The target is a Knr4/Smi1-like domain-containing protein from Actinomycetes, or possibly one domain of it. Its site is built largely from loops and strands, with a stretch of hydrophobic side chains bordered by acidic residues and tyrosines. Every structure and every effect on binding described here is a computed prediction, with no measurement behind it.

Target sequence: MMTGMNTEACDPAELAALREIFASRSEALPPIGSDAVRSFEAEHGILLPEPYRTFVAEVCDGLRAGPPYYGLLPLTQTPDDWDSGGPERLLAEPFPLTAAWLWEAEGDEAALSEQEFEDRTAPVYDHGSLLLGTDGCGMYWHLIVTGPQRGHVWLIDENCAIPFGTRPGTCLMPGTPGFSGWVTRWAQGRSWFADA

The starting design is an 85-residue minibinder: MRREIEKLSDEEKVEYLRDDKDGWDFDANQLIRILLKLLRKGKITPEELLELLQNYMENGDNPADEDQVNPLIEKATFIIELFFK

Here is the predicted structure of the unmutated complex.
Amino acid sequence: MMTGMNTEACDPAELAALREIFASRSEALPPIGSDAVRSFEAEHGILLPEPYRTFVAEVCDGLRAGPPYYGLLPLTQTPDDWDSGGPERLLAEPFPLTAAWLWEAEGDEAALSEQEFEDRTAPVYDHGSLLLGTDGCGMYWHLIVTGPQRGHVWLIDENCAIPFGTRPGTCLMPGTPGFSGWVTRWAQGRSWFADA
Amino acid sequence: MRREIEKLSDEEKVEYLRDDKDGWDFDANQLIRILLKLLRKGKITPEELLELLQNYMENGDNPADEDQVNPLIEKATFIIELFFK
């Protein structure tokens, strides 16, 4: 009996904000429905975080206008410039970070072989997140689906991983953490990195 | 060509990167990595890092979409503030 197990509730206010933002976007791709979401979750052994889960099921599964600059990807797609030669993403493995990360700040990187460097960095790119889209120039936005940062949106590029949104006691990107806050910041036309 | 550049001394790297060249051999992420190493070593200032990145964005092999030049510069500024105070 599966009754009541792990039924994360979508915040109605967040969902309403998302519906309002996408309501006038005629180019928004249709939502995929709850059955498609459950099939994706079963295939990868995960539970998508809210409000993103309900958003793709009921509101929209992609928009070329954004967010981010080159568009919000459908749940199952990657951008054209994604390296297709690597292994499949491991969504059920936990995303390893809990704080902003710069690989140059991780100590003596000069002592690492190329393989040691890849072994230390690959989980940041491959574990526990799905790609929302790109701003170009190697700037990728990920939704964390597994691990301590589940539900957070992160900027991930070759050199760094930085969580979106302001948190107490840290100097991080402005805005409200999470998918709905990230979409809202974009919809307001505000910079990701400055409160101007 | 990339291996040749990495063999240069830090001062030679700065001089090479300041030269306004067509056909730089590396992408924006590799450039940012080089610039952050030079910044950590005190070989360039934050202002010089941003100037060099701007030059790459305008003159490199894979110039950014004009609308994305400012966001990339803002990202670099943010990284400097966050990690290099």

The binder works mainly through helices 3 and 5. On helix 5, K75 lies across the target's M139, L155 and F193 and pairs with its D157, while F78 rests on the target's I162, L172, M173 and F193. Near the binder's C-terminus, I79, F83 and F84 gather around target L102. Helix 3 faces the target's E104, E158 and N159. Every edit is on the binder, and each trial is made on, and compared with, the best design so far, which I call the baseline.

The first trial changes R to H at position 33 and R to K at 40, both in helix 3, and D to S at loop position 65. Predicted binding goes down. H33 finds target W103, and S65 keeps its hydrogen bond to target Y69 but stops packing there. K40 still bonds to the backbone of target E104, yet loses the arginine's packing and salt bridge. That may be the cost, though the edits cannot be separated.

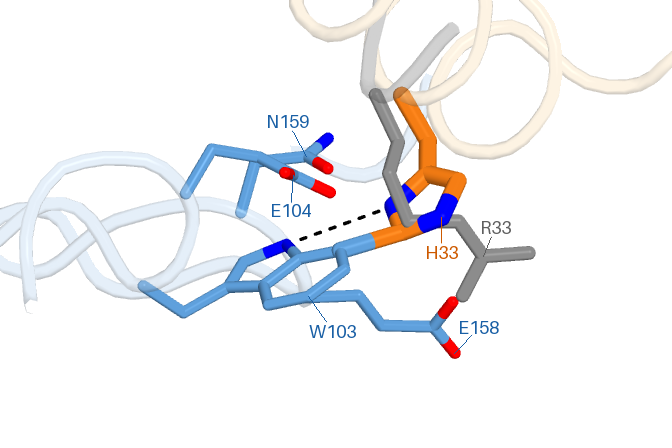
R to H at binder position 33 near target W103, E104, E158 and N159, with the old side chain gray, the new one orange and the target's residues blue. Dashes in these pictures mark polar contacts in a single prediction; the text goes by what most predictions agree on, which may be fewer bonds.

Trial 2, R to M at position 40 and E to Q at 74, likely loses to the baseline on predicted binding. On helix 5, Q74 does what the glutamate did, bonding to target S191 and packing on F193. M40 lies against target E104 and A105 but offers neither a charge nor a side-chain hydrogen bond, so suspicion again falls on removing the arginine.

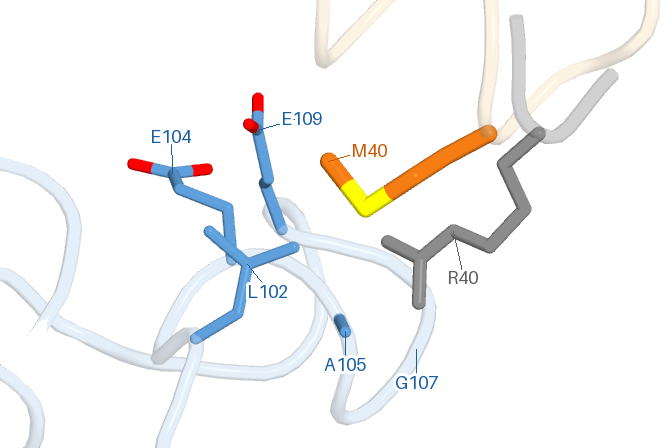
R to M at position 40, with target L102, E104, A105, G107 and E109.

Trial 3 combines K to N at position 21, Q to E at 68 and P to R at 71, and the set is predicted to favor binding. Loop position 21 has no lasting target contact either way. On helix 5, residue 68 moves from target Y69 and the D135 backbone to a hydrogen bond with Y70 and packing on Y70 and C137. Where proline only grazed target F193, R71 reaches Y69 and D135, taking over the backbone bond and adding a salt bridge. The two residues seem to divide this polar edge well between them. All three edits enter the baseline.

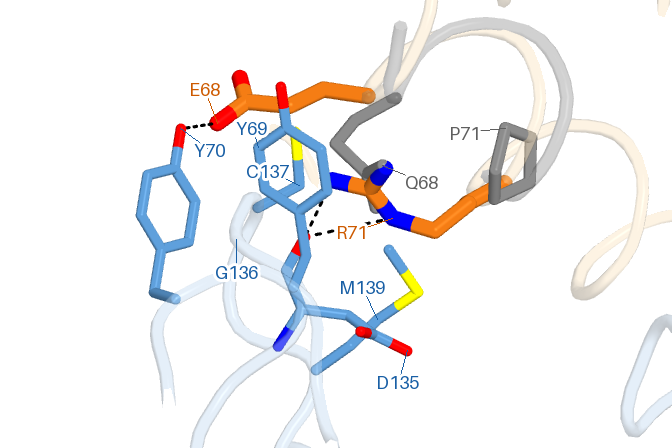
Q to E at position 68 and P to R at 71, with target Y69, Y70, D135, G136, C137 and M139.

For trial 4, R to I at position 33 and F to Y at 84, the computed verdict is a loss of binding. In this baseline R33 hydrogen-bonds to target N159, whereas isoleucine can only lean on E158 and N159. Y84, in the terminal loop, still touches target L102, but its neighbor F83 loses target W101. Either change could be responsible.

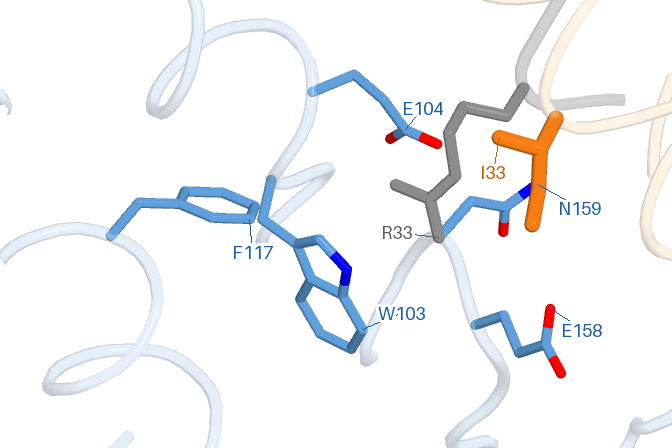
R to I at position 33, with target W103, E104, F117, E158 and N159.

With I to H at position 32 and F to S at 84 in trial 5, predicted affinity decreases sharply. Residue 32, on helix 3, only brushes target N159 before and after. Serine gives up the contact with target L102, binder F83 again loses W101, and the backbone bond between binder N29 and target N159 goes. A weakened hydrophobic cluster at the C-terminus is plausible, though the histidine may contribute.

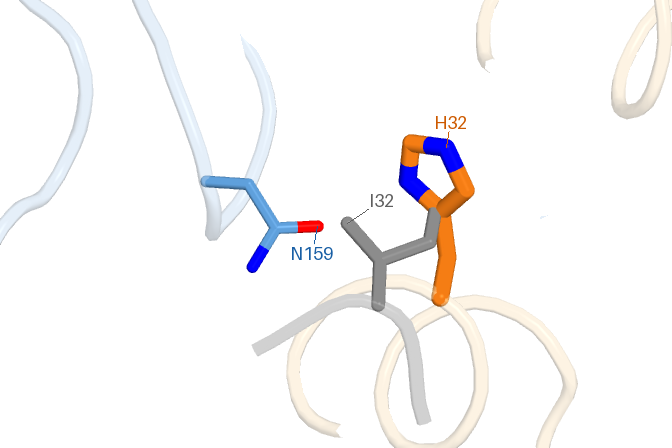
I to H at position 32, beside target N159.

In trial 6, with E to W at position 6, I to V at 32 and L to M at 72, modelled engagement of the target persists about unchanged. Position 6 is on helix 1, out of steady contact, and V32 is as marginal as the isoleucine. On helix 5, M72 keeps target C137 but loses M139. These conservative interface swaps seem tolerated, and the baseline stays.

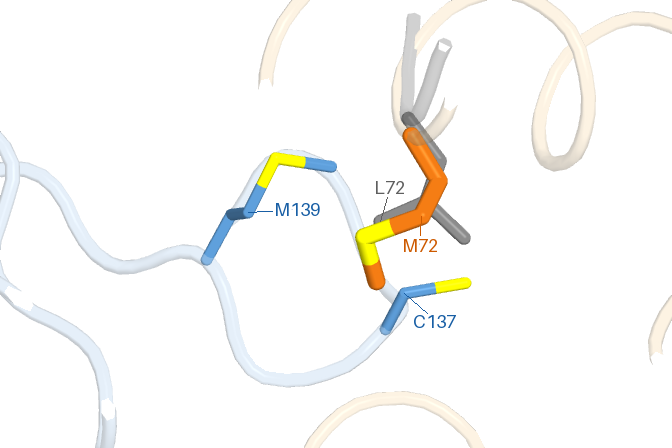
L to M at position 72, with target C137 and M139.

Trial 7 changes R to F at position 2, R to Y at 40 and R to M at 71, and predicted binding falls. Position 2 makes no steady contact. R40 is only loosely engaged in this baseline, and Y40 gains packing on target A105, E106 and G107, with a bond to the G107 backbone. M71 packs on target D135 and M139 but forfeits the salt bridge and backbone bond to D135, which may outweigh those gains.

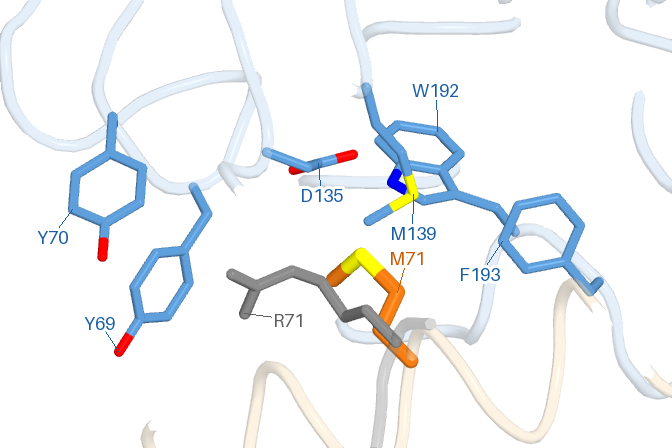
R to M at position 71, with target Y69, Y70, D135, M139, W192 and F193.

Trial 8 brings E to Y at position 6, E to S at 68 and F to M at 84, and is predicted to bind less well than the baseline. Residue 6 remains out of contact. Serine seems too short to keep the glutamate's hold on target Y70 and C137. M84 leaves target L102, and binder F83 comes off A100 and W101. Both ends of helix 5 loosen, so the blame may be shared.

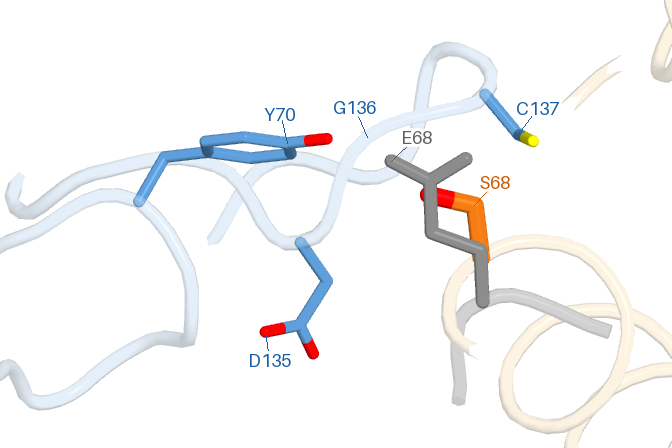
E to S at position 68, with target Y70, D135, G136 and C137.

Together, E to D at position 68 and R to S at 71, in trial 9, appear to disfavor binding as modelled. D68 keeps the charge and the bond to target Y70 but no longer reaches C137. S71 scarcely meets the target, leaving D135 without this salt bridge. I infer that side-chain length matters along this edge.

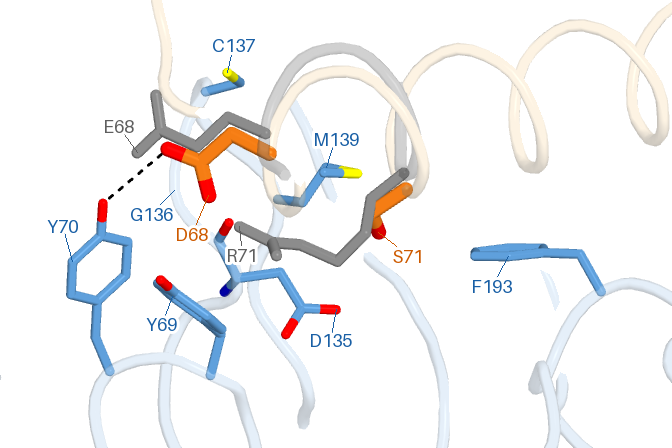
E to D at position 68 and R to S at 71, with target Y69, Y70, D135, G136, C137, M139 and F193.

The prediction for trial 10, E to R at position 6, I to K at 32 and A to T at 64, is a loss of binding. Residue 6 still has no steady partner, and loop residue 64 only grazes target C137 in either form. K32 gains a salt bridge to target D157, but binder A28 leaves C137 and N29 loses its backbone bond to target N159. The new ion pair may come at the expense of how helix 3 sits.

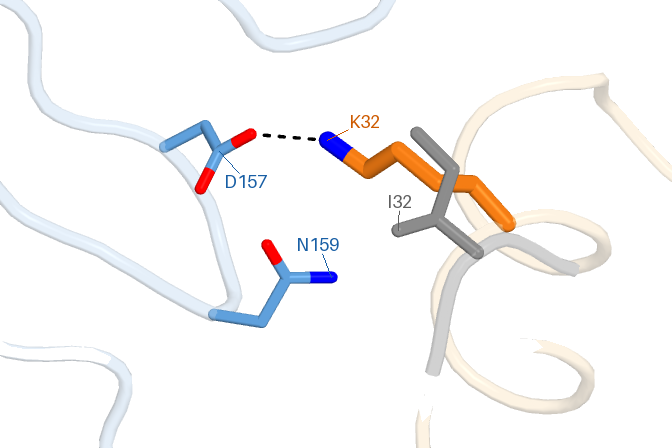
I to K at position 32, with target D157 and N159.

Predicted affinity is roughly maintained in trial 11, with E to N at position 6, A to I at 28 and R to Y at 33. N6 has no steady contact, and on helix 3, I28 packs on target C137 as alanine did. Y33 exchanges the arginine's hydrogen bond to target N159 for a bond and packing with E104, which looks like an even trade. Nothing is carried forward.

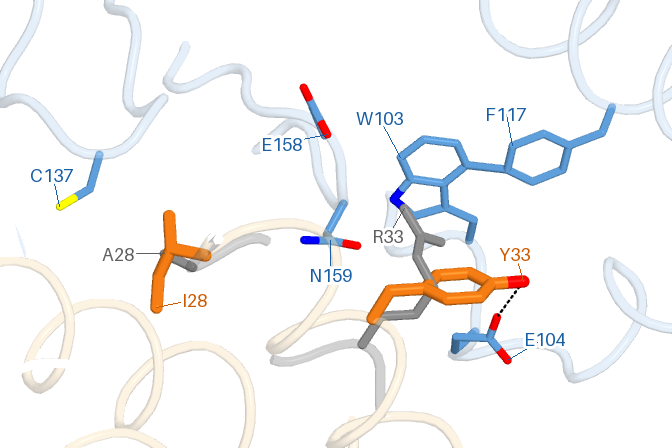
R to Y at position 33 and A to I at 28, with target W103, E104, F117, C137, E158 and N159.

Trial 12, I to D at position 32 and F to I at 78, leaves modelled engagement about where it was. D32 bonds to target N159 but sits near the like charge of D157. I78 retains target I162 and F193 while giving up C171, L172 and M173. New packing elsewhere, including binder L36 on target N159, may compensate, but the contacts do not really explain the tie. The baseline stands.

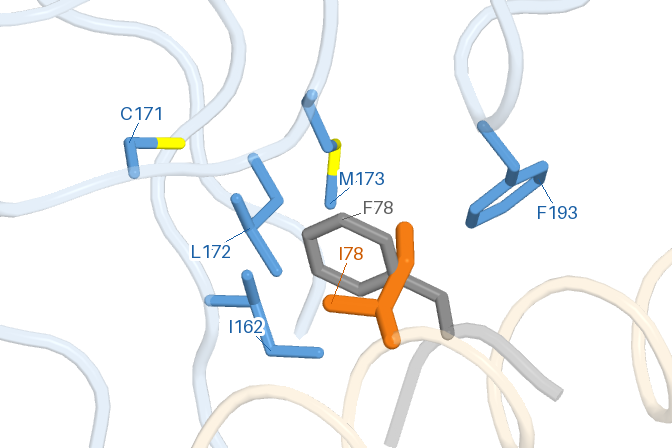
F to I at position 78, with target I162, C171, L172, M173 and F193.

With I to Q at position 32, K to Y at 75 and F to I at 83, trial 13 sees computed binding go down. Q32 remains peripheral. Y75 keeps the hydrophobic partners of the lysine, adds target C160, and replaces the salt bridge to D157 with a hydrogen bond. I83 loses the phenylalanine's whole footprint on target A100, W101 and L102. That is the most visible damage, although the tyrosine may also cost something.

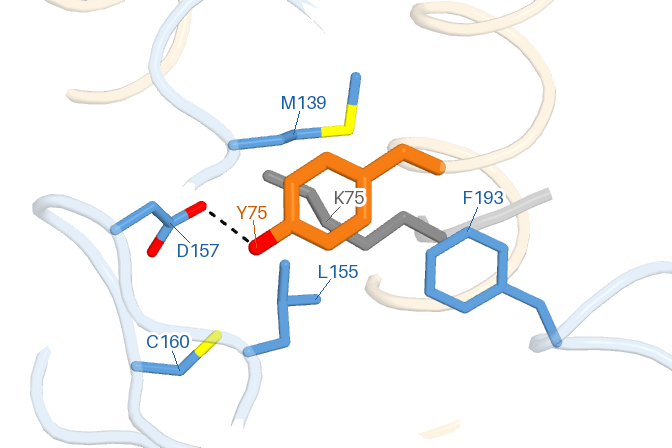
K to Y at position 75, with target M139, L155, D157, C160 and F193.

Trial 14, R to N at position 33, E to Q at 68 and K to I at 75, is expected to lose on binding by a wide margin. N33 drops the bond to target N159, and Q68 keeps its bond to Y70 but leaves C137. I75 loses target L155 and D157, lying instead on D135, M139 and F193. The whole binder shifts on the target, so these local changes could be consequences as much as causes.

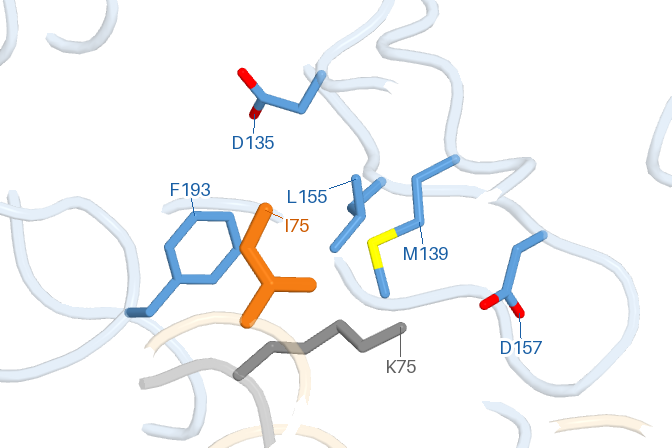
K to I at position 75, with target D135, M139, L155, D157 and F193.

Trial 15 makes two edits on helix 3, N to M at position 29 and L to Y at 36, which together are predicted to favor binding. M29 preserves the backbone bond to target N159 and extends its packing from E158 to D157. Y36 rests on target L102, which the leucine hardly reached, and binder I79 picks up target I162. The larger side chains probably fill space left open before. Both join the baseline.

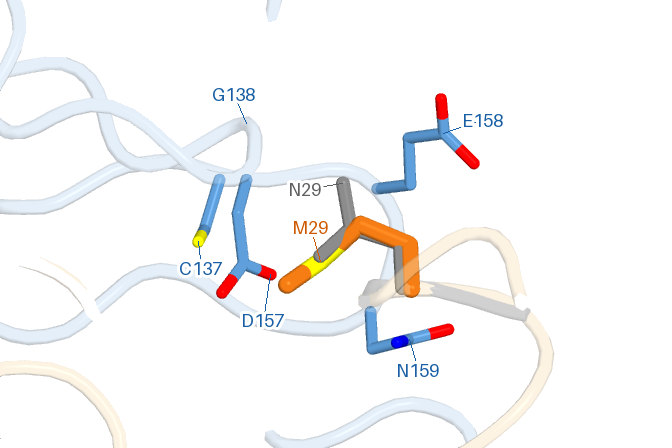
N to M at position 29, with target C137, G138, D157, E158 and N159.

For trial 16, K to R at position 37, D to E at 67 and K to L at 75, the prediction is a gain in binding. On helix 3, R37 packs and forms a salt bridge with target E104, which the lysine only brushed in this baseline. On helix 5, E67 still packs on target Y69 but loses the hydrogen bond. L75 keeps target M139, L155 and F193 and gives up the salt bridge to D157. Leucine may suit this greasy patch because it buries no charge, and unlike isoleucine it stays on L155, but its share is not isolated. All three edits are kept.

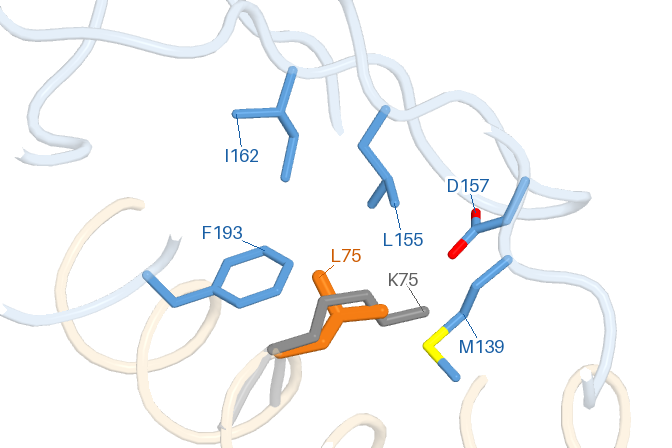
K to L at position 75, with target M139, L155, D157, I162 and F193.

In trial 17, with D to V at position 22, A to I at 28 and L to Y at 75, predicted affinity decreases. Loop position 22 has no steady contact, and I28 again packs on target C137. Y75 adds target C160 and a hydrogen bond to D157, yet binder R40 loses its packing and salt bridge with E104. The ring may be too bulky to leave the rest of the interface undisturbed, which would also fit trial 13.

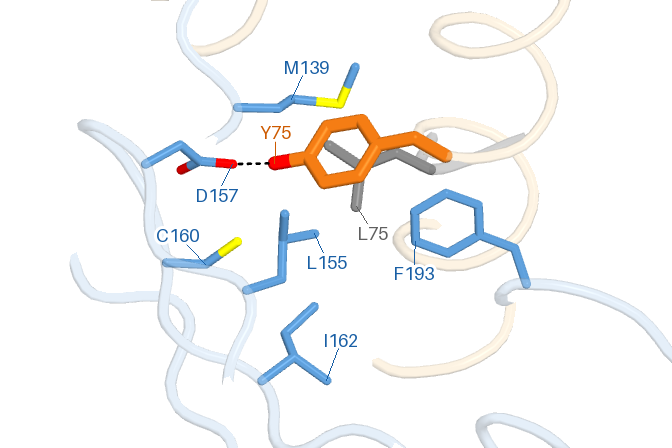
L to Y at position 75, with target M139, L155, D157, C160, I162 and F193.

The best design is that of trial 16, carrying N21, M29, Y36, R37, E67, E68, R71 and L75. It is predicted to bind far better than the start, and its interface is modelled with confidence.

Final sequence: MRREIEKLSDEEKVEYLRDDNDGWDFDAMQLIRILYRLLRKGKITPEELLELLQNYMENGDNPADEEEVNRLIELATFIIELFFK

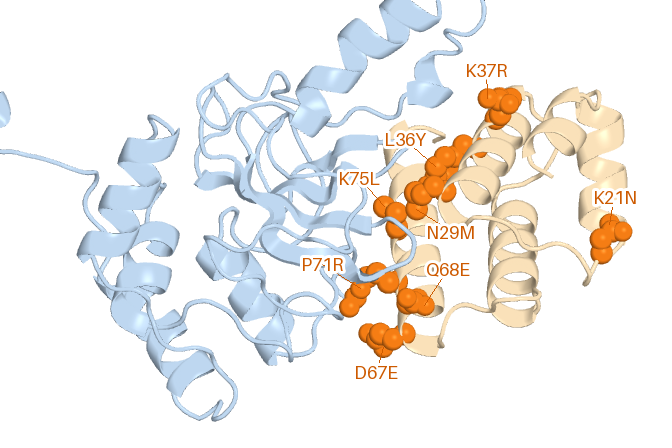
The final complex, with the target pale blue, the binder pale orange and the side chains that differ from the start as orange spheres.

Bearing in mind that every trial changed several residues, the predictions favor a hydrophobic center with long polar side chains around it. At the center, they favor leucine at binder position 75 against target M139, L155 and F193, flanked by L72 and F78, although methionine and isoleucine, respectively, were tolerated at those flanks. Around target L102 they favor Y36, I79 and the phenylalanines at 83 and 84. At the rim, they favor arginines at 37 and 40 for target E104, R71 for D135, and E68 for Y70 and C137. M29 lies along target D157 and E158, and position 33 does best with a long hydrogen-bond donor, arginine or tyrosine.

The predictions argue against shortening 68 or 71, replacing R40 or either terminal phenylalanine, and putting tyrosine or isoleucine at 75. At position 32, histidine, lysine and glutamine all appeared in poorer designs, while valine and aspartate brought no gain. They also give no reason to chase a salt bridge to target D157, since the design that added one fared worse and the best design does without it.